Student: The target is a phosphotyrosine protein phosphatase I domain-containing protein from the Parcubacteria group.

Target sequence: MKILFVCEGNINRSQMASTLFKALVPEAEVLSAGVYADHPGEFLSAVSEGSIAAMKELGFDMSSNIITQLTREMVEAADKVILVGSVPGGSIPEYLKNSVKLETWDVPDPGYGQISIEAARDMILKDVKQLAEKLK

Starting minibinder: SDDDDDEDDGGGGPAGRLAARQAFKALSMQLRKDPPAMLEMLKSFNRRQLRYVVRKYENILKYVEDPEERAAQKQAIAVAKKILN

This is the structural model for those sequences.
Amino acid sequence: MKILFVCEGNINRSQMASTLFKALVPEAEVLSAGVYADHPGEFLSAVSEGSIAAMKELGFDMSSNIITQLTREMVEAADKVILVGSVPGGSIPEYLKNSVKLETWDVPDPGYGQISIEAARDMILKDVKQLAEKLK
Amino acid sequence: SDDDDDEDDGGGGPAGRLAARQAFKALSMQLRKDPPAMLEMLKSFNRRQLRYVVRKYENILKYVEDPEERAAQKQAIAVAKKILN
């Protein structure tokens, strides 16, 4: 099974979600991307202000993760797509919004300061656990 | 969505970067609601905020499907660059 986690920038929410899901479902092919990625192609360690540290508290090293721009081809190739939460920076593209594979979560973007990265991580962990259980 | 420190303009560290991201969020919401008001907001932005807007929109323009939204983003880039000059 190929599962794709999406957020706005691919800095925090989708990076944490994909890492946590891969840990719970190691047999899955897990990818992440941003609808409007920030610094696509760069290492997460060059950009992250807290998601690497928040995940290190749980024993995960995201420092070598690559920031990835979402494409239509990625959605078409996936079996399931999770939009982890809001995308304040722009509209959701139709190829994502109208996909029958899409499930949408309600995690605010911690990069805008209205929720801490740790609170977003904890919300995502609950959602990831629920998803992993449902897919058994 | 976070700015790394690639401009070296000395703008307030983590608080300055957060303020630029928050200004961009507000601008982007206004852009979709009332583009003339969005362009007026840019006049109140500081140089770090303006550079963030230019960089972010230049990076994402080709991925925005809505032609009216894309056109408004192009206007935002042009106005921000004019103010920065």

Tutor: Every structure here is computed, and each verdict on binding comes from assessing those modelled interfaces, not from measurement.

Student: What does Asp3Tyr do to the binder in the first round?

Tutor: Predicted affinity is about the same, so the starting design remains the reference, the best so far. Position 3 lies in the binder's N-terminal loop, where neither side chain keeps contact with the target. Binder Lys56 loses its hydrogen bond to the backbone of target Tyr36, at no evident cost.

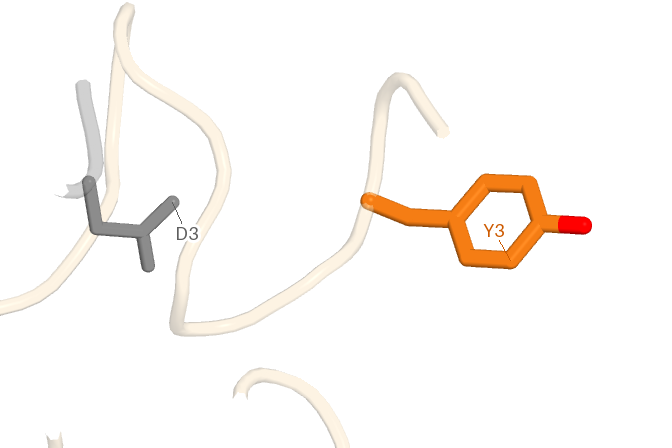
Asp3Tyr with the old binder laid onto the new pose, the old side chain gray and the new orange; target residues, blue in these close-ups, are too distant to appear. In every panel, a dashed line is a polar contact in that particular model; the text counts only contacts that most of the models share.

Student: What about Arg21Tyr, in helix 1?

Tutor: The predicted effect is strongly negative. The arginine hydrogen-bonds to the backbone of target Gly111 and rests against Gly111 and Tyr112. With tyrosine the binder shifts, and the ring meets target Ile11, Asp38 and Gly111. New salt bridges form elsewhere, but binder Leu18 and Gln22 let go of target Tyr112, which suggests that the arginine helps seat this helix.

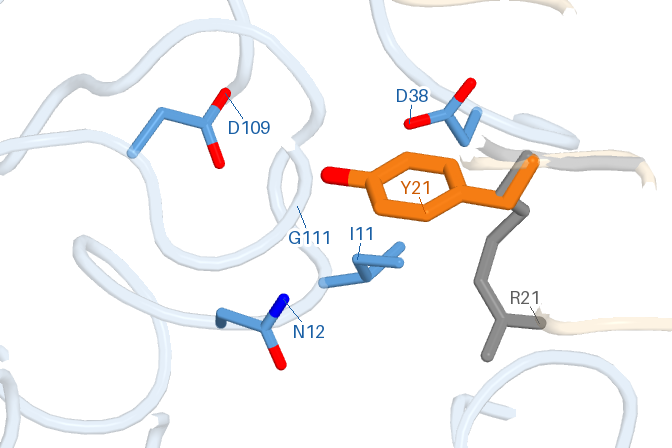
Arg21Tyr with target Ile11, Asn12, Asp38, Asp109 and Gly111, the old binder laid onto the new pose.

Student: And Glu69Gln, in helix 4?

Tutor: It is predicted to diminish binding sharply. The glutamate hydrogen-bonds to both the backbone and the side chain of target Ser91, whereas the glutamine variant cannot be placed with confidence. The two side chains have nearly the same shape, so the lost charge is the likely cause.

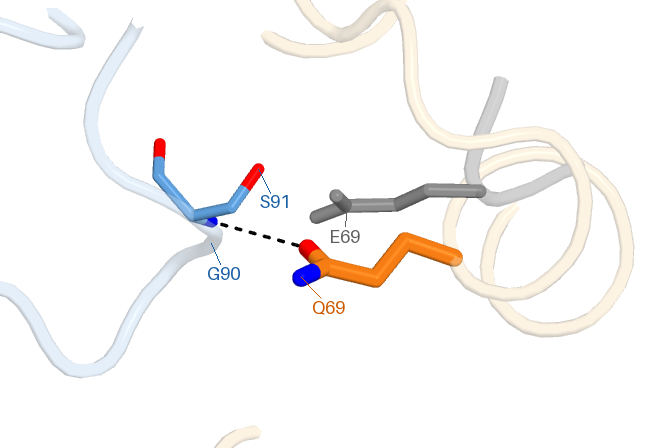
Glu69Gln with target Gly90 and Ser91.

Student: How does Glu69Thr fare?

Tutor: Predicted affinity is far lower, and no reliable binding mode emerges. Threonine has a hydroxyl, but this short, neutral side chain is probably a poor substitute for the carboxylate at target Ser91.

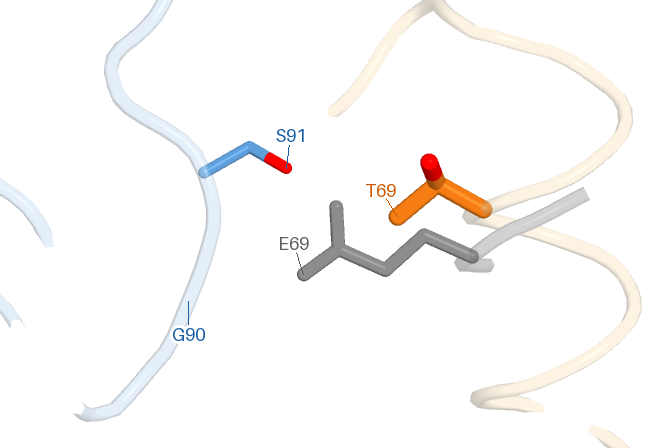
Glu69Thr beside target Gly90 and Ser91.

Student: And Glu69Ile?

Tutor: The predicted effect is heavily negative, with the binder's position again uncertain. Isoleucine's hydrocarbon side chain cannot make the glutamate's hydrogen bonds to target Ser91.

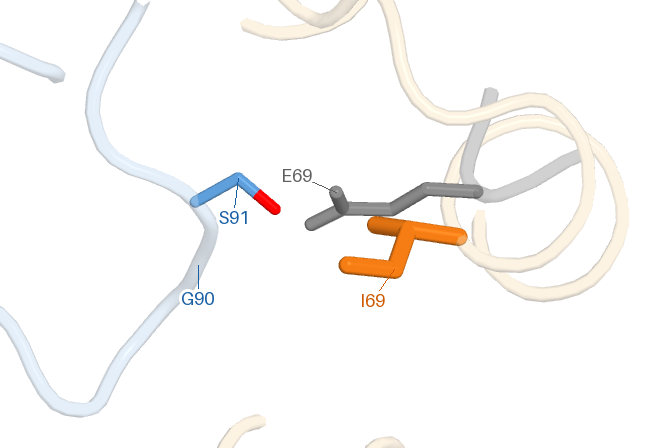
Glu69Ile near target Gly90 and Ser91.

Student: What happens with Tyr63Arg, in helix 3?

Tutor: It is predicted to boost binding and becomes the reference. Arginine lies against target Tyr36 and Gln69, as the tyrosine does, and its long chain can cover a ring while leaving the charged tip in water. Elsewhere, binder Ile60 gains packing with target Gly89, and binder Glu69 with Gly90 and Ser91, while binder Ser28, Arg32 and Lys56 give up some contacts. The benefit may come from this resettling, since position 63 keeps the same partners.

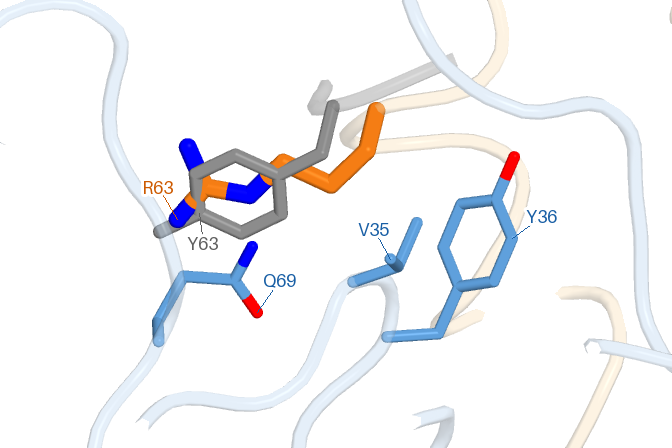
Tyr63Arg with target Val35, Tyr36 and Gln69.

Student: With Arg63 in place, what does Lys56Asn do?

Tutor: Predicted affinity drops steeply. In the reference, this helix 3 lysine forms a salt bridge with target Asp38. Asparagine is shorter and uncharged, and the variant has no dependable placement, so that charge pairing probably helps hold the binder.

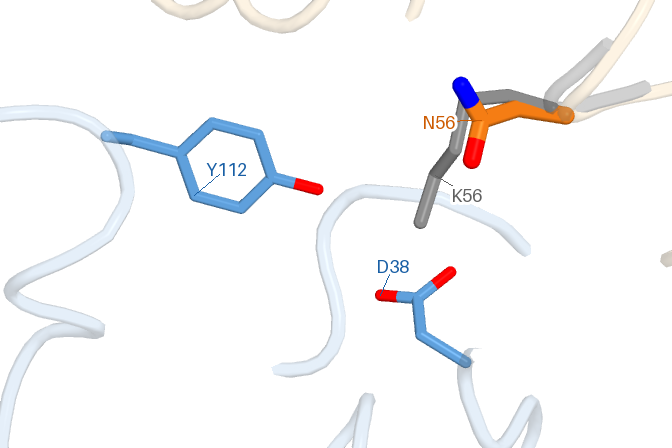
Lys56Asn with target Asp38 and Tyr112, the variant laid onto the earlier design's pose.

Student: What about Asp2Glu?

Tutor: The predicted effect is neutral, and the reference stays. The mutation slightly lengthens an acidic side chain in the N-terminal loop, with no lasting target contact before or after.

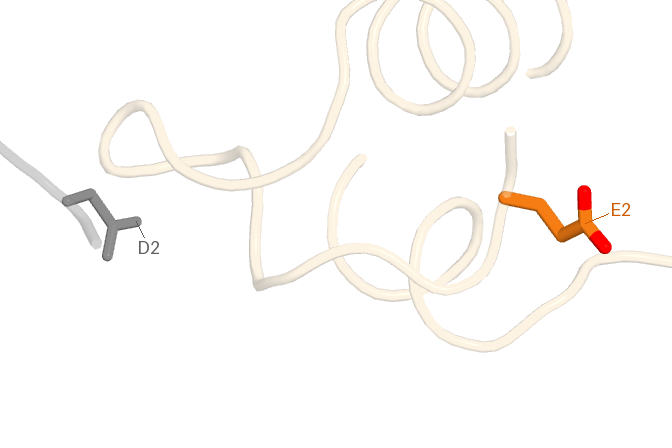
Asp2Glu with the old binder laid onto the new pose and no target residue near enough to draw.

Student: And Lys25Phe, in helix 1?

Tutor: Predicted affinity is higher, so Phe25 joins Arg63 in the reference. The lysine lies against target Pro88 and Tyr112 and hydrogen-bonds to Gln114, while phenylalanine packs against all of them. Proline and tyrosine rings are good partners for an aromatic side chain, which plausibly outweighs the lost hydrogen bond. Binder Lys56 also gains a salt bridge with target Glu8, although binder Leu18 and Gln22 loosen from target Tyr112.

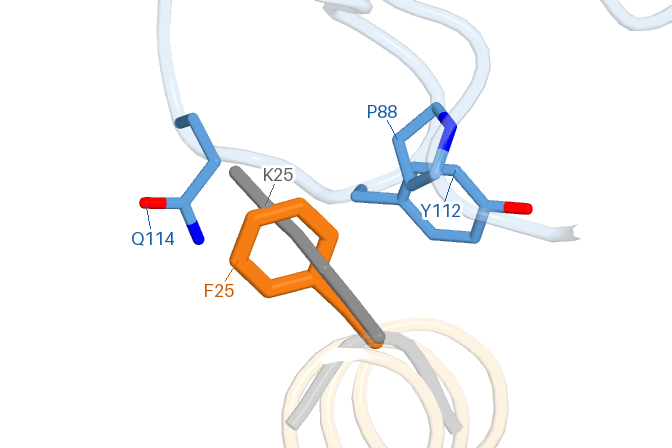
Lys25Phe among target Pro88, Tyr112 and Gln114.

Student: How does Glu69Ala do on this reference?

Tutor: Its predicted effect is strongly negative. The glutamate both nestles against target Gly90 and Ser91 and hydrogen-bonds to Ser91, while alanine's methyl group holds on to nothing. Binder Ser28 also loses its hydrogen bond to the backbone of target Pro88, and binder Val64 leaves target Tyr36, so the disturbance seems to spread.

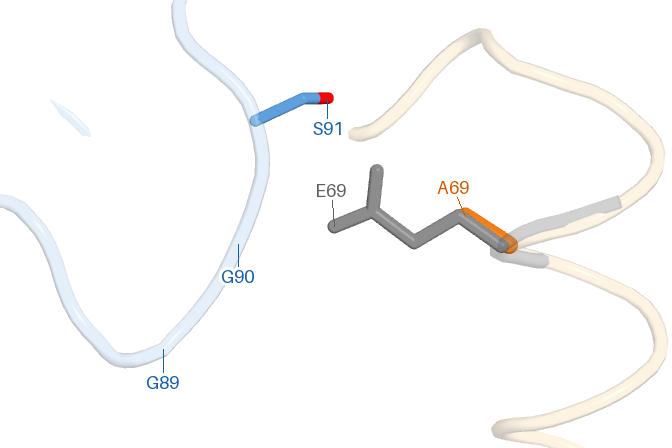
Glu69Ala with target Gly89, Gly90 and Ser91.

Student: What does Phe25Gln do?

Tutor: It is predicted to diminish binding. Glutamine still touches target Tyr112 and hydrogen-bonds to Gln114, but gives up the phenylalanine's packing on Pro88. The salt bridges from binder Arg17 to target Glu49 and from binder Lys56 to target Glu8 also go. Lysine and glutamine both offer Gln114 a hydrogen bond and both trail phenylalanine, so a broad nonpolar face appears more useful here.

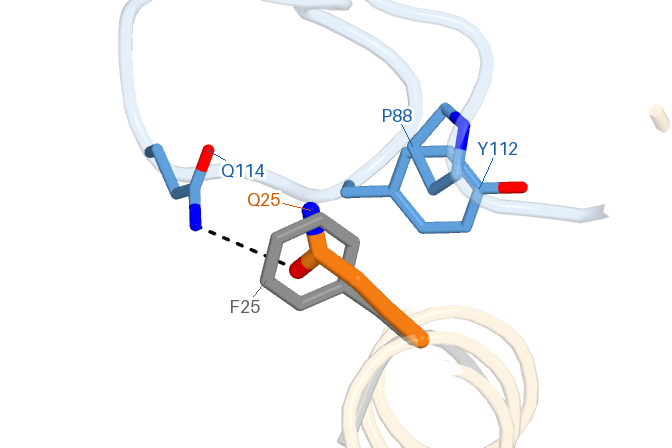
Phe25Gln with target Pro88, Tyr112 and Gln114.

Student: And Glu69Ile, now with Phe25 and Arg63 present?

Tutor: Predicted affinity is lower. This time the binder can be placed, but isoleucine only grazes target Ser91, without the glutamate's hydrogen bonds. Binder Arg55 gains a salt bridge with target Asp38, and binder Gln73 a hydrogen bond to the backbone of target Gly89, yet these apparently fail to compensate.

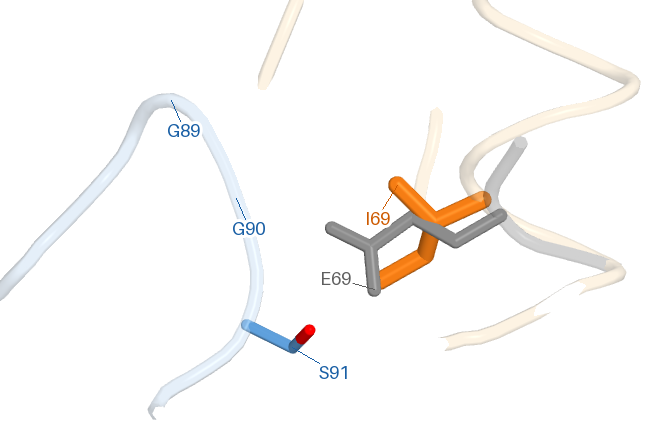
Glu69Ile beside target Gly89, Gly90 and Ser91.

Student: What about Gln22Asp, in helix 1?

Tutor: The predicted effect is negative and large. Both side chains merely brush target Tyr112 and Gly113, so their own contacts do not explain it. However, binder Arg17 and Arg21 lose their salt bridges with target Glu49. A negative charge beside these arginines might compete for them or be unwelcome near an acidic target surface.

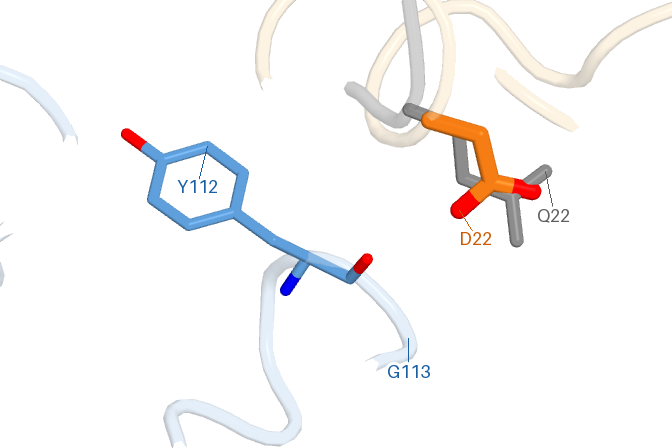
Gln22Asp with target Tyr112 and Gly113.

Student: How does Asp2Glu fare on the current reference?

Tutor: Predicted affinity is essentially unchanged. As before, neither acid at this loop position forms a persistent contact with the target.

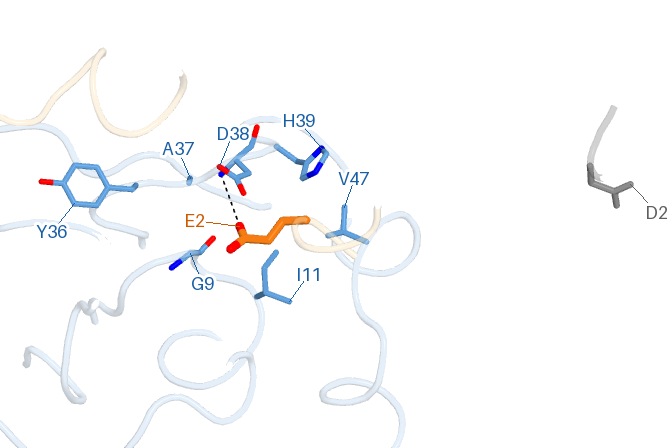
Asp2Glu with target Gly9, Ile11, Tyr36, Ala37, Asp38, His39 and Val47, the old binder laid onto the new pose.

Student: And Glu68Lys, in helix 4?

Tutor: The predicted effect is negligible, and the mutation is not kept. Although it adjoins binder Glu69, position 68 has no stable hold on the target with either charge, which probably explains the tolerance. The hydrogen bond from binder Ser28 to the backbone of target Pro88 disappears without an apparent penalty.

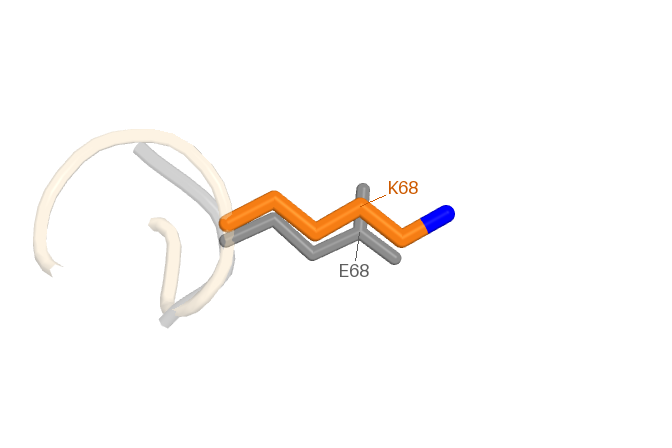
Glu68Lys, with no target residue close enough to show.

Student: What does Arg21Phe do?

Tutor: It is predicted to diminish binding severely, leaving the placement in doubt. In this reference the arginine pairs with target Glu49, hydrogen-bonds to the Gly111 backbone and leans on Tyr112. Phenylalanine could supply only the packing. Together with the tyrosine round, this suggests that the site needs arginine's charged, hydrogen-donating tip.

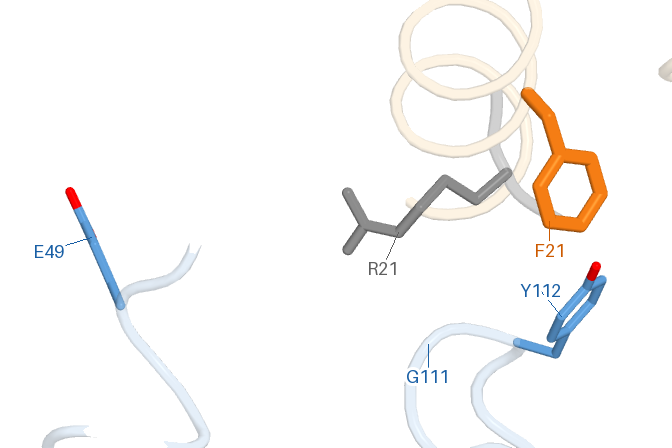
Arg21Phe with target Glu49, Gly111 and Tyr112.

Student: And Glu69Asp?

Tutor: Predicted affinity is about level, so the reference keeps its glutamate. Aspartate is shorter and loses the packing against target Gly90 and Ser91, but preserves the hydrogen bonds to the backbone and side chain of Ser91. It is the only replacement here that holds up, which implies that the carboxylate matters more than the chain length.

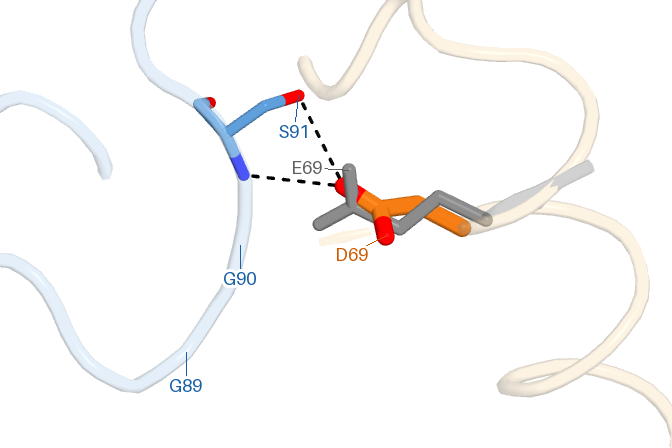
Glu69Asp with target Gly89, Gly90 and Ser91.

Student: What happens with Lys56Leu?

Tutor: Predicted affinity is much lower. The lysine bridges target Glu8 and Asp38, whereas leucine pairs with neither and only skims target Tyr112. Binder Arg17 and Arg21 also lose their salt bridges with target Glu49. Since polar asparagine and nonpolar leucine both fare badly, the positive charge is probably what counts.

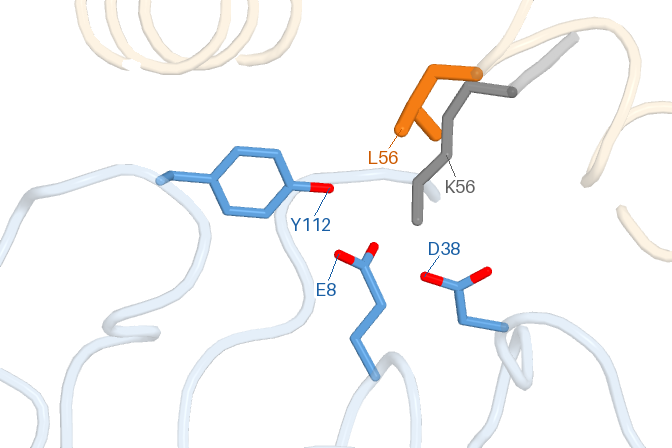
Lys56Leu with target Glu8, Asp38 and Tyr112.

Student: Which design comes out best overall?

Tutor: The one carrying Lys25Phe/Tyr63Arg. Its predicted affinity is far higher than the starting design's, and its interface is modelled with confidence.

Final sequence: SDDDDDEDDGGGGPAGRLAARQAFFALSMQLRKDPPAMLEMLKSFNRRQLRYVVRKYENILKRVEDPEERAAQKQAIAVAKKILN

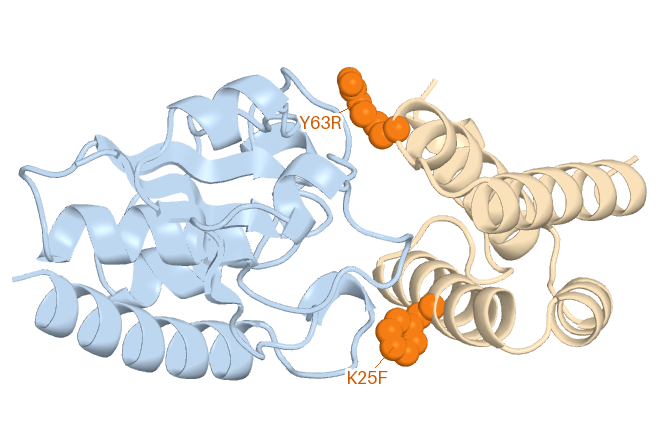
The whole final complex, with the target pale blue, the binder pale orange and the side chains that differ from the start as orange spheres.

Student: So what does this target want from a binder?

Tutor: The predictions favor positive side chains facing its acidic residues: binder Lys56 toward target Glu8 and Asp38, and binder Arg21 toward target Glu49 and the Gly111 backbone. Binder Arg17 also pairs with target Glu49, though it is never mutated. At binder position 69 they favor a carboxylate, glutamate or aspartate, to accept hydrogen bonds from target Ser91.

For packing, they favor phenylalanine at binder position 25, against target Pro88, Tyr112 and Gln114, and arginine over tyrosine at 63, against target Tyr36 and Gln69. Binder Phe24, Ile60 and Val64 add nonpolar contact around target Gly89, Tyr112 and Tyr36, but their importance is untested.

On the binder, the predictions argue against aromatic rings at 21, neutral side chains at 56 or 69, glutamine or lysine at 25, and aspartate at 22, even though that position hardly meets the target. The mutations at 2, 3 and 68, which make no sustained contact, leave predicted binding about where it is.